User: How does this starting nanobody sit on its target, the acyl carrier protein of a Rhodospirillaceae bacterium?

Target: MATGTDHQPSPDTFAALYEVIGGFNKTGTVLTPGTRFSEDLNFDSLVVMEFVAEVEDRFDISVPLNLLPDIATIADFAVALEKIVAEDRR

Starting nanobody: QVQLVESGGGLVQAGGSLRLSCAASGRLDNIKFMGWFRQAPGKEREFVAVVRWRTNRPDYAHSVKGRFTISRDNAKNTVYLQMNSLKPEDTAVYYCAVLIRDEGGRTKFYWGQGTQVTVSS

Predicted complex (target, then binder):
């Protein structure tokens, strides 16, 4: 179908993720697609689970938790998120 | 004011099975996840299995997928973990956990006291 050109998440997806991450962003770190959950935001595995729960509510989806070890940056998560949303919609 | 009561741990030989149970009580108005984490000596607490409360969809750590099964009693706030084909590497304290959104809109984990699972070779 018409997905062969875009590995790039939409600006709307990033905007939504930044809103959710903002609730966990104690120091006000500037959020960019390259921002890393562990190294830049200091998320541990429990905070990541809390964040995922918020994402699931916001987007009305289920995020496979075994994906999380492969995700380092906000952009990585946004790519995974758009795939999940696309599969859920059909 | 959330309480979790775990049971079912013990000592078992490699290849054996155990079944853990956990019942939640208290203010449970908006459960997101309920399930199990574990902590081996000298390691950090790690995710094992959860069920999503709204959809009843399970999710598993890669290390246990295919061997462990989480299930839920729909009439109760209770989850079970069936652990089959146990390995010495599964030896740990297993903690029941529930992730709840409180009235202020914040999510927070609540934890049980833990139950020891020991798998001998």
């Amino acid at each position: 179908m018409a997905t062969g050109t875009d590995h790039q998440p939409s600006p709307d997806t990033f905007a939504a993720l930044y809103e959710v991450i903002g609730g966990f962003n104690k120091t006000g770190t500037v959020l960019t697609p390259g921002t890393r959950f562990s190294e830049d935001l200091n998320f541990d595995s429990l905070v990541v689970m809390e964040f995922v729960a918020e994402v699931e509510d916001r987007f009305d989806i289920s995020v496979p938790l075994n994906l999380l070890p492969d995700i380092a940056t906000i952009a990585d998560f946004a790519v995974a998120l758009e795939k999940i949303v696309a599969e859920d919609r059909r | 004011q959330v309480q979790l009561v775990e049971s079912g741990g013990g000592l078992v030989q490699a290849g054996g099975s155990l079944r853990l149970s956990c019942a939640a009580s208290g203010r449970l108005d908006n459960i997101k996840f309920m399930g199990w984490f574990r902590q081996a000596p000298g390691k950090e607490r790690e995710f094992v299995a959860v069920v999503r409360w709204r959809t009843n969809r399970p999710d598993y750590a890669h290390s246990v997928k295919g061997r462990f099964t989480i299930s839920r009693d729909n009439a109760k706030n209770t989850v079970y973990l069936q652990m089959n084909s146990l390995k010495p590497e599964d030896t740990a304290v297993y903690y029941c956990a529930v992730l709840i959104r409180d009235e202020g809109g914040r999510t927070k984990f609540y934890w049980g006291q833990g139950t020891q699972v020991t798998v001998s070779s």

Expert: It lies along an acidic helix and the adjoining loop. With each chain numbered sequentially, not by an antibody scheme, binder F33, F37, F109 and W111 cover the hydrophobic patch around target L46, M49 and A53. Binder K32, R52, R54 and R101 form salt bridges, while F47 and D59 meet target L65. All structures and binding outcomes here are computed estimates, not measurements.

User: Binder D59 in CDR2 touches target P64 and L65, hydrogen-bonding to the L65 backbone. R101 in CDR3 forms salt bridges with target E54 and D57. What does D59W+R101F do?

Expert: Predicted binding is weaker, so the starting design remains the parent, the one that receives the next edits. W59 rests on target M49 and L65, and F101 on E54 and D57. Packing probably cannot replace the lost hydrogen bond and salt bridges, though either edit could be responsible.

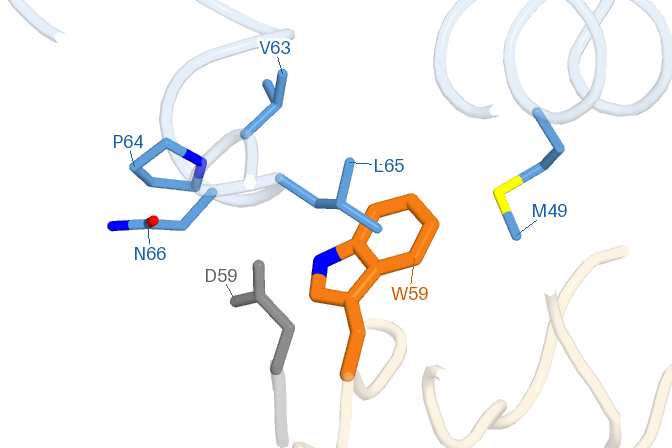
D59W beside target M49 and V63 to N66, with the old side chain gray, the new one orange and target residues blue. Dashes in these pictures mark polar contacts in a single prediction; the description keeps to bonds found in a majority of the models.

User: F109 in CDR3 lies against target L46, M49 and E50. What about F109R?

Expert: This mutant ranks far worse. The arginine cannot be placed reliably, so its contacts are unknown. A charge is probably a poor substitute for a ring covering leucine and methionine.

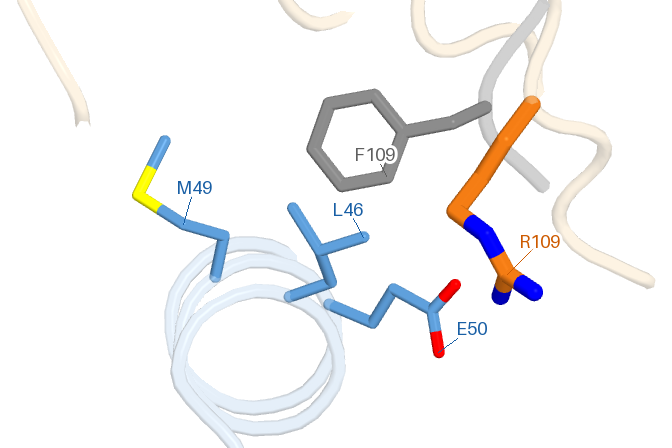
F109R laid onto the parent's pose, near target L46, M49 and E50.

User: R52 in CDR2 pairs with target E56, touches S62 and bonds to the V63 backbone. T107 in CDR3 only grazes target E50 and E54. How does R52K+T107P fare?

Expert: It is a better predicted binder and becomes the parent. K52 keeps the salt bridge and backbone bond, hydrogen-bonds to target S62 and reaches L65. P107 sits on target A53 and E54. Binder F47 also gains target M49, and binder R106 bonds to the backbone of target G23. Lysine may fit the loop better, and proline may steady CDR3, but their contributions cannot be separated.

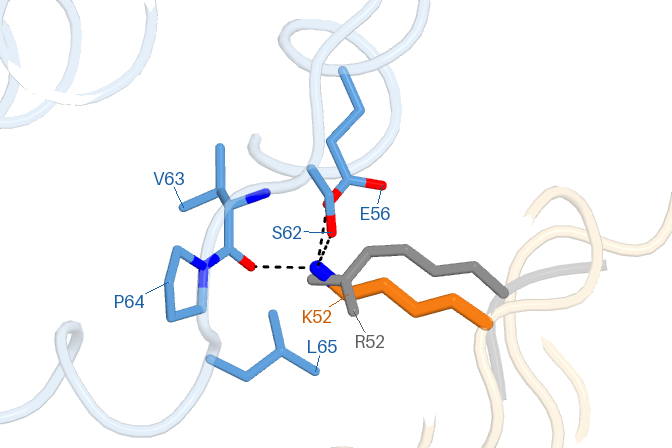
R52K beside target E56 and S62 to L65.

User: Binder D59 holds target P64 and L65, while R106 in CDR3 bonds to target G23, close to the similarly charged K26. And D59T+R106N?

Expert: Predicted binding is much weaker. T59 keeps only packing with target L65, N106 just brushes E54, and binder H62 lets go of target N66. The lost backbone hydrogen bonds plausibly outweigh any relief from charge repulsion.

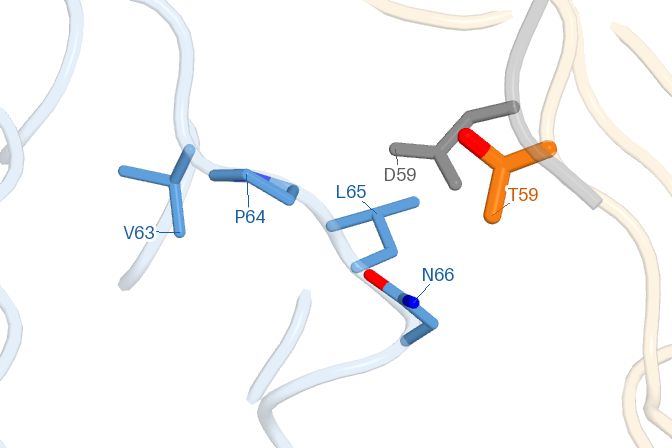
D59T beside target V63 to N66.

User: L99 in CDR3 rests on target E50. What happens with L99F?

Expert: The predicted effect is negative. F99 touches target E50 and A53, but binder F33 and P107 both lose A53, and F33 also loses target E56. The larger ring seems to crowd its neighbours.

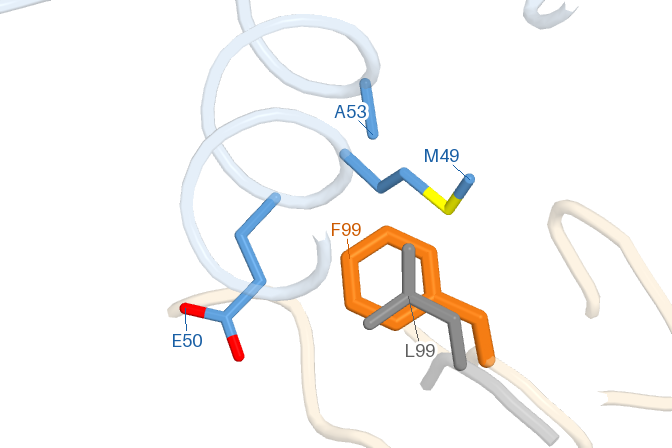
L99F beside target M49, E50 and A53.

User: What of D59L+R101F, where D59 bonds to the target's L65 backbone and R101 pairs with its E54 and D57?

Expert: It is a far poorer predicted binder. L59 touches target L65, and F101 touches A53 and D57, without the old polar bonds. Binder K32 loses its salt bridge too, and F33 loses some packing. Despite new contacts elsewhere, leaving the acidic helix without these positive partners is probably costly, as may be losing the backbone bond.

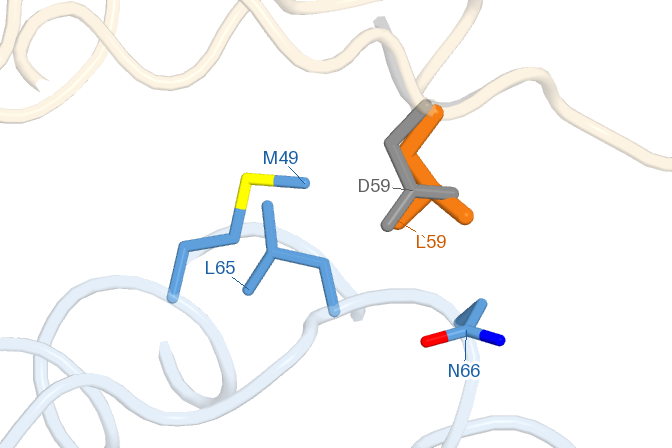
D59L near target M49, L65 and N66, with the parent laid onto the mutant's pose.

User: R54 in CDR2 forms a salt bridge with target D60. How does R54W compare?

Expert: It ranks worse. W54 finds no lasting partner, and binder F33 slips off target A53 and E56. This suggests that the charge pair helps seat the surrounding interface.

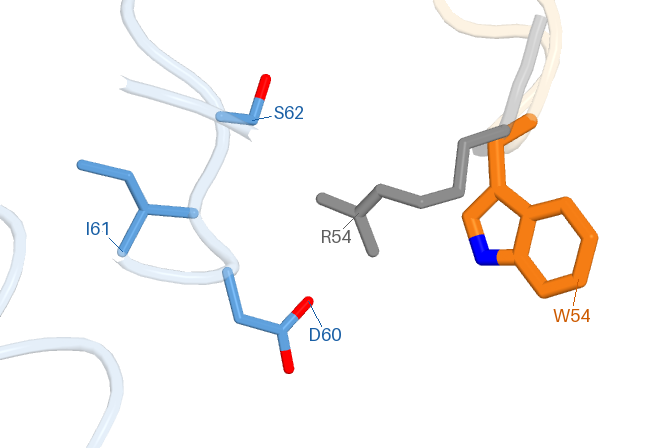
R54W beside target D60, I61 and S62.

User: Binder K52 engages target E56, S62, V63 and L65, and R106 bonds to target G23. What does K52H+R106L give?

Expert: The mutant is expected to be a weaker binder. H52 hydrogen-bonds to target E56 and touches S62, while L106 lies on target F24. A salt bridge and the backbone bonds disappear, which a new bond from binder T55 to target S62 apparently cannot offset.

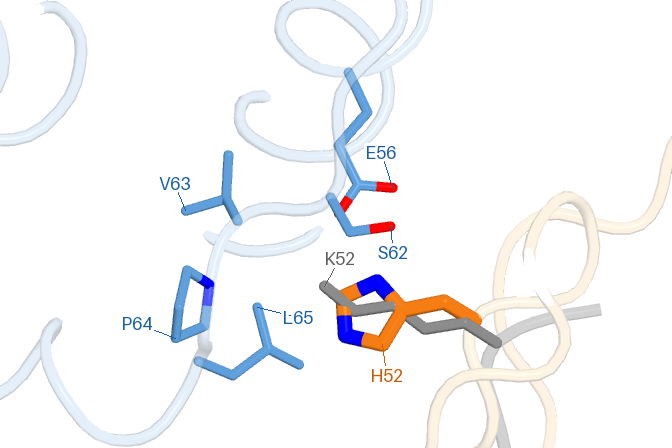
K52H beside target E56 and S62 to L65.

User: In the parent, F33 of CDR1 contacts target A53, E56 and L65. What about F33Y?

Expert: Predicted binding is stronger, and this mutant becomes the parent. Y33 keeps those contacts, adds target M49 and hydrogen-bonds to E56. Tyrosine likely suits this border between hydrophobic and acidic surface, offering a ring to one and a hydroxyl to the other.

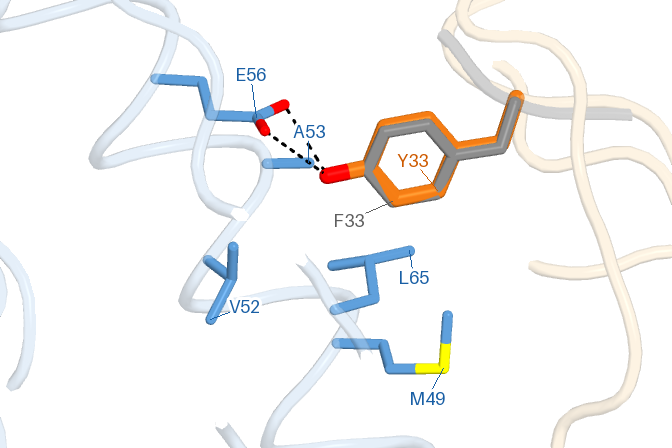
F33Y among target M49, V52, A53, E56 and L65.

User: Binder Y33 now bonds to target E56, while R54 reaches the E56 backbone and pairs with target D57 and D60. How does Y33F+R54N do?

Expert: It is a poorer predicted binder. F33 retains only target L65, and N54 makes no consistent contact. Removing the helpful hydroxyl probably explains part of this, and the short, neutral asparagine may add to the loss.

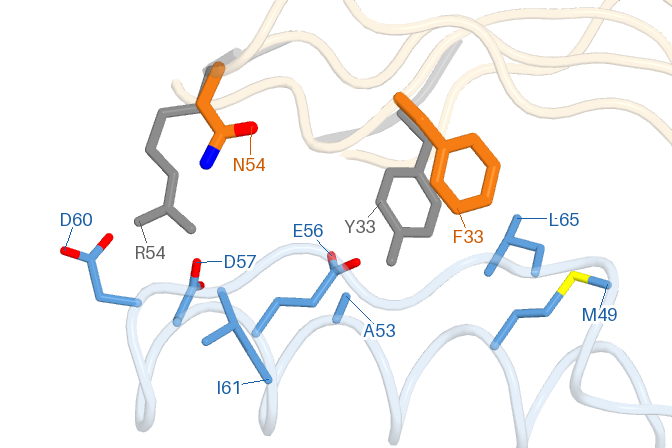
Y33F+R54N near target M49, A53, E56, D57, D60 and L65.

User: Binder Y33 spans target M49, A53, E56 and L65, whereas R57 in CDR2 only skims target S62. And Y33V+R57Y?

Expert: The predicted effect is strongly negative. V33 hardly reaches target M49, and Y57 has no stable partner, although the backbone of binder R45 gains a bond to target S45. Losing the central ring is the likelier cause, but the paired edits leave that uncertain.

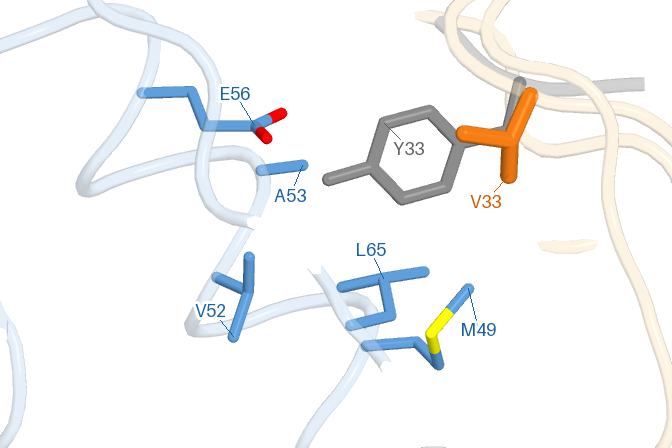
Y33V among target M49, V52, A53, E56 and L65.

User: K108 in CDR3 makes only glancing contact with target E50. What does K108R do?

Expert: Predicted binding is essentially unchanged, and the parent stays. R108 is just as marginal against target E50, so exchanging positive side chains here probably matters little.

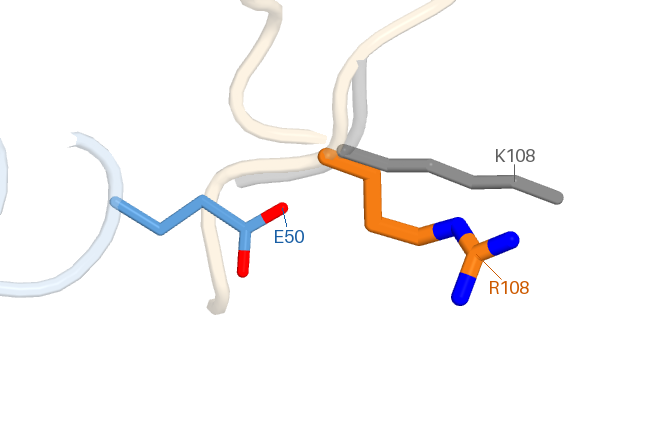
K108R beside target E50.

User: K32 in CDR1 pairs with target D57, and binder D59 holds target P64 and L65. How does K32L+D59Y fare?

Expert: It ranks far worse. L32 merely grazes target A53, and Y59 keeps the packing but loses the backbone bond. Binder F47 and K52 also lose target L65. Again, hydrophobic bulk appears to be a poor trade for specific polar bonds.

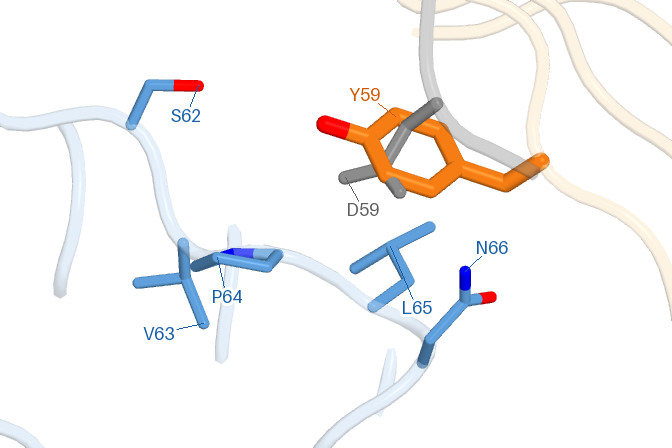
D59Y beside target S62 to N66.

User: Binder K52 contacts target E56, S62, V63 and L65, and R54 contacts target E56, D57 and D60. What if they swap, as K52R+R54K?

Expert: Predicted binding is weaker. R52 keeps its bonds to target E56 and V63 but loses the S62 hydrogen bond and the L65 contact. K54 settles on nothing. Since total charge is unchanged, side-chain shape and reach probably account for the difference.

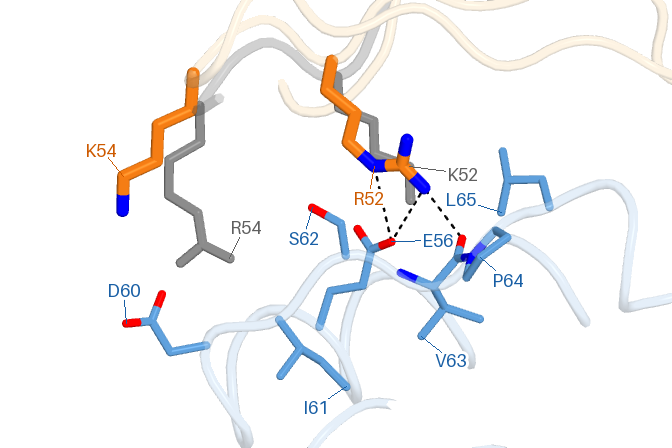
K52R+R54K beside target E56 and D60 to L65.

User: Binder K32 has its salt bridge to target D57, while I100 in CDR3 has no regular target contact. What about K32N+I100R?

Expert: This mutant is expected to be a stronger binder and becomes the parent. N32 hydrogen-bonds to target D57 and nestles against A53. R100 makes no persistent contact, but binder R106 is no longer close to target K26. A snugger fit at 32 or an indirect effect on CDR3 could explain the gain; neither edit is isolated.

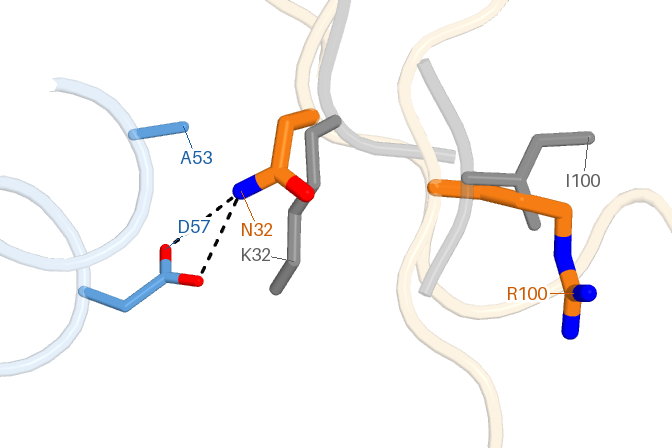
K32N+I100R with target A53 and D57.

User: In this parent, R54 pairs with target D60 and bonds to the I61 backbone, while K108 brushes target E50. And R54K+K108R?

Expert: It ranks about the same, so the parent is kept. K54 retains the salt bridge without the backbone bond, and R108 still only skims target E50. Keeping the charge pair seems sufficient at 54 in this setting.

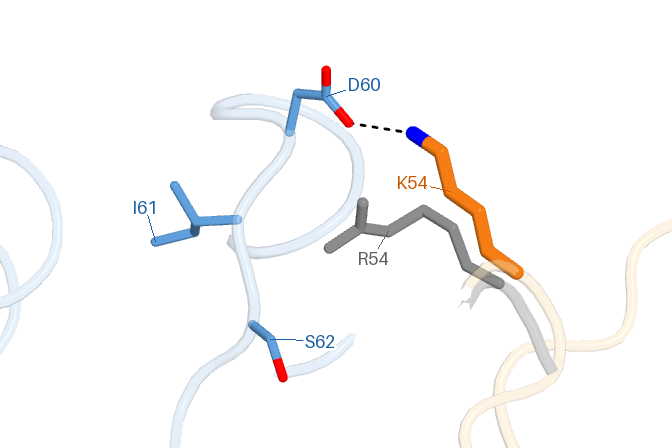
R54K beside target D60, I61 and S62.

User: Which design is best overall, and what does this target want from a binder?

Expert: The best carries K32N+F33Y+R52K+I100R+T107P. Its predicted binding is far stronger than the starting design's, and its interface is modelled with confidence.

Final nanobody: QVQLVESGGGLVQAGGSLRLSCAASGRLDNINYMGWFRQAPGKEREFVAVVKWRTNRPDYAHSVKGRFTISRDNAKNTVYLQMNSLKPEDTAVYYCAVLRRDEGGRPKFYWGQGTQVTVSS

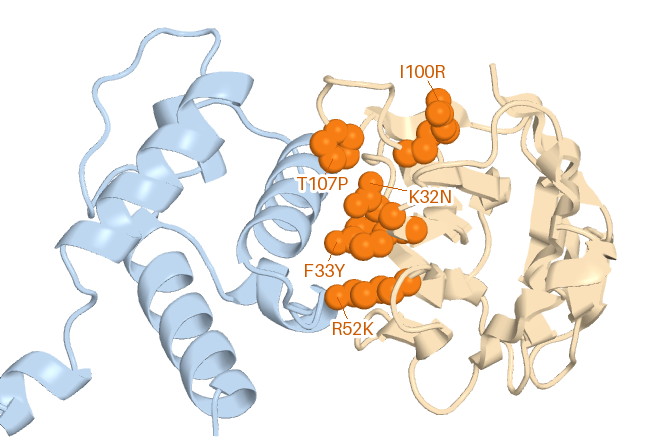
The whole final complex, with the target pale blue, the binder pale orange and side chains that differ from the start as orange spheres.

The predictions favor aromatic cover for target L46, M49 and L65, supplied by binder F37, F47, F109 and W111, with a tyrosine at 33 that both packs and bonds to target E56. Around this core, they favor positive side chains facing the target's acids: lysine at 52 for E56, arginine or possibly lysine at 54 for D60, and arginine at 101 for E54 and D57. Binder D59 and R106 appear worth keeping for their bonds to the target backbone, although both change only alongside other edits. Likewise, N32, K52, R100 and P107 are favored as members of pairs.

The predictions argue against a charge at 109, extra bulk at 99, a small side chain at 33, and trading salt bridges or backbone hydrogen bonds for hydrophobic contact alone.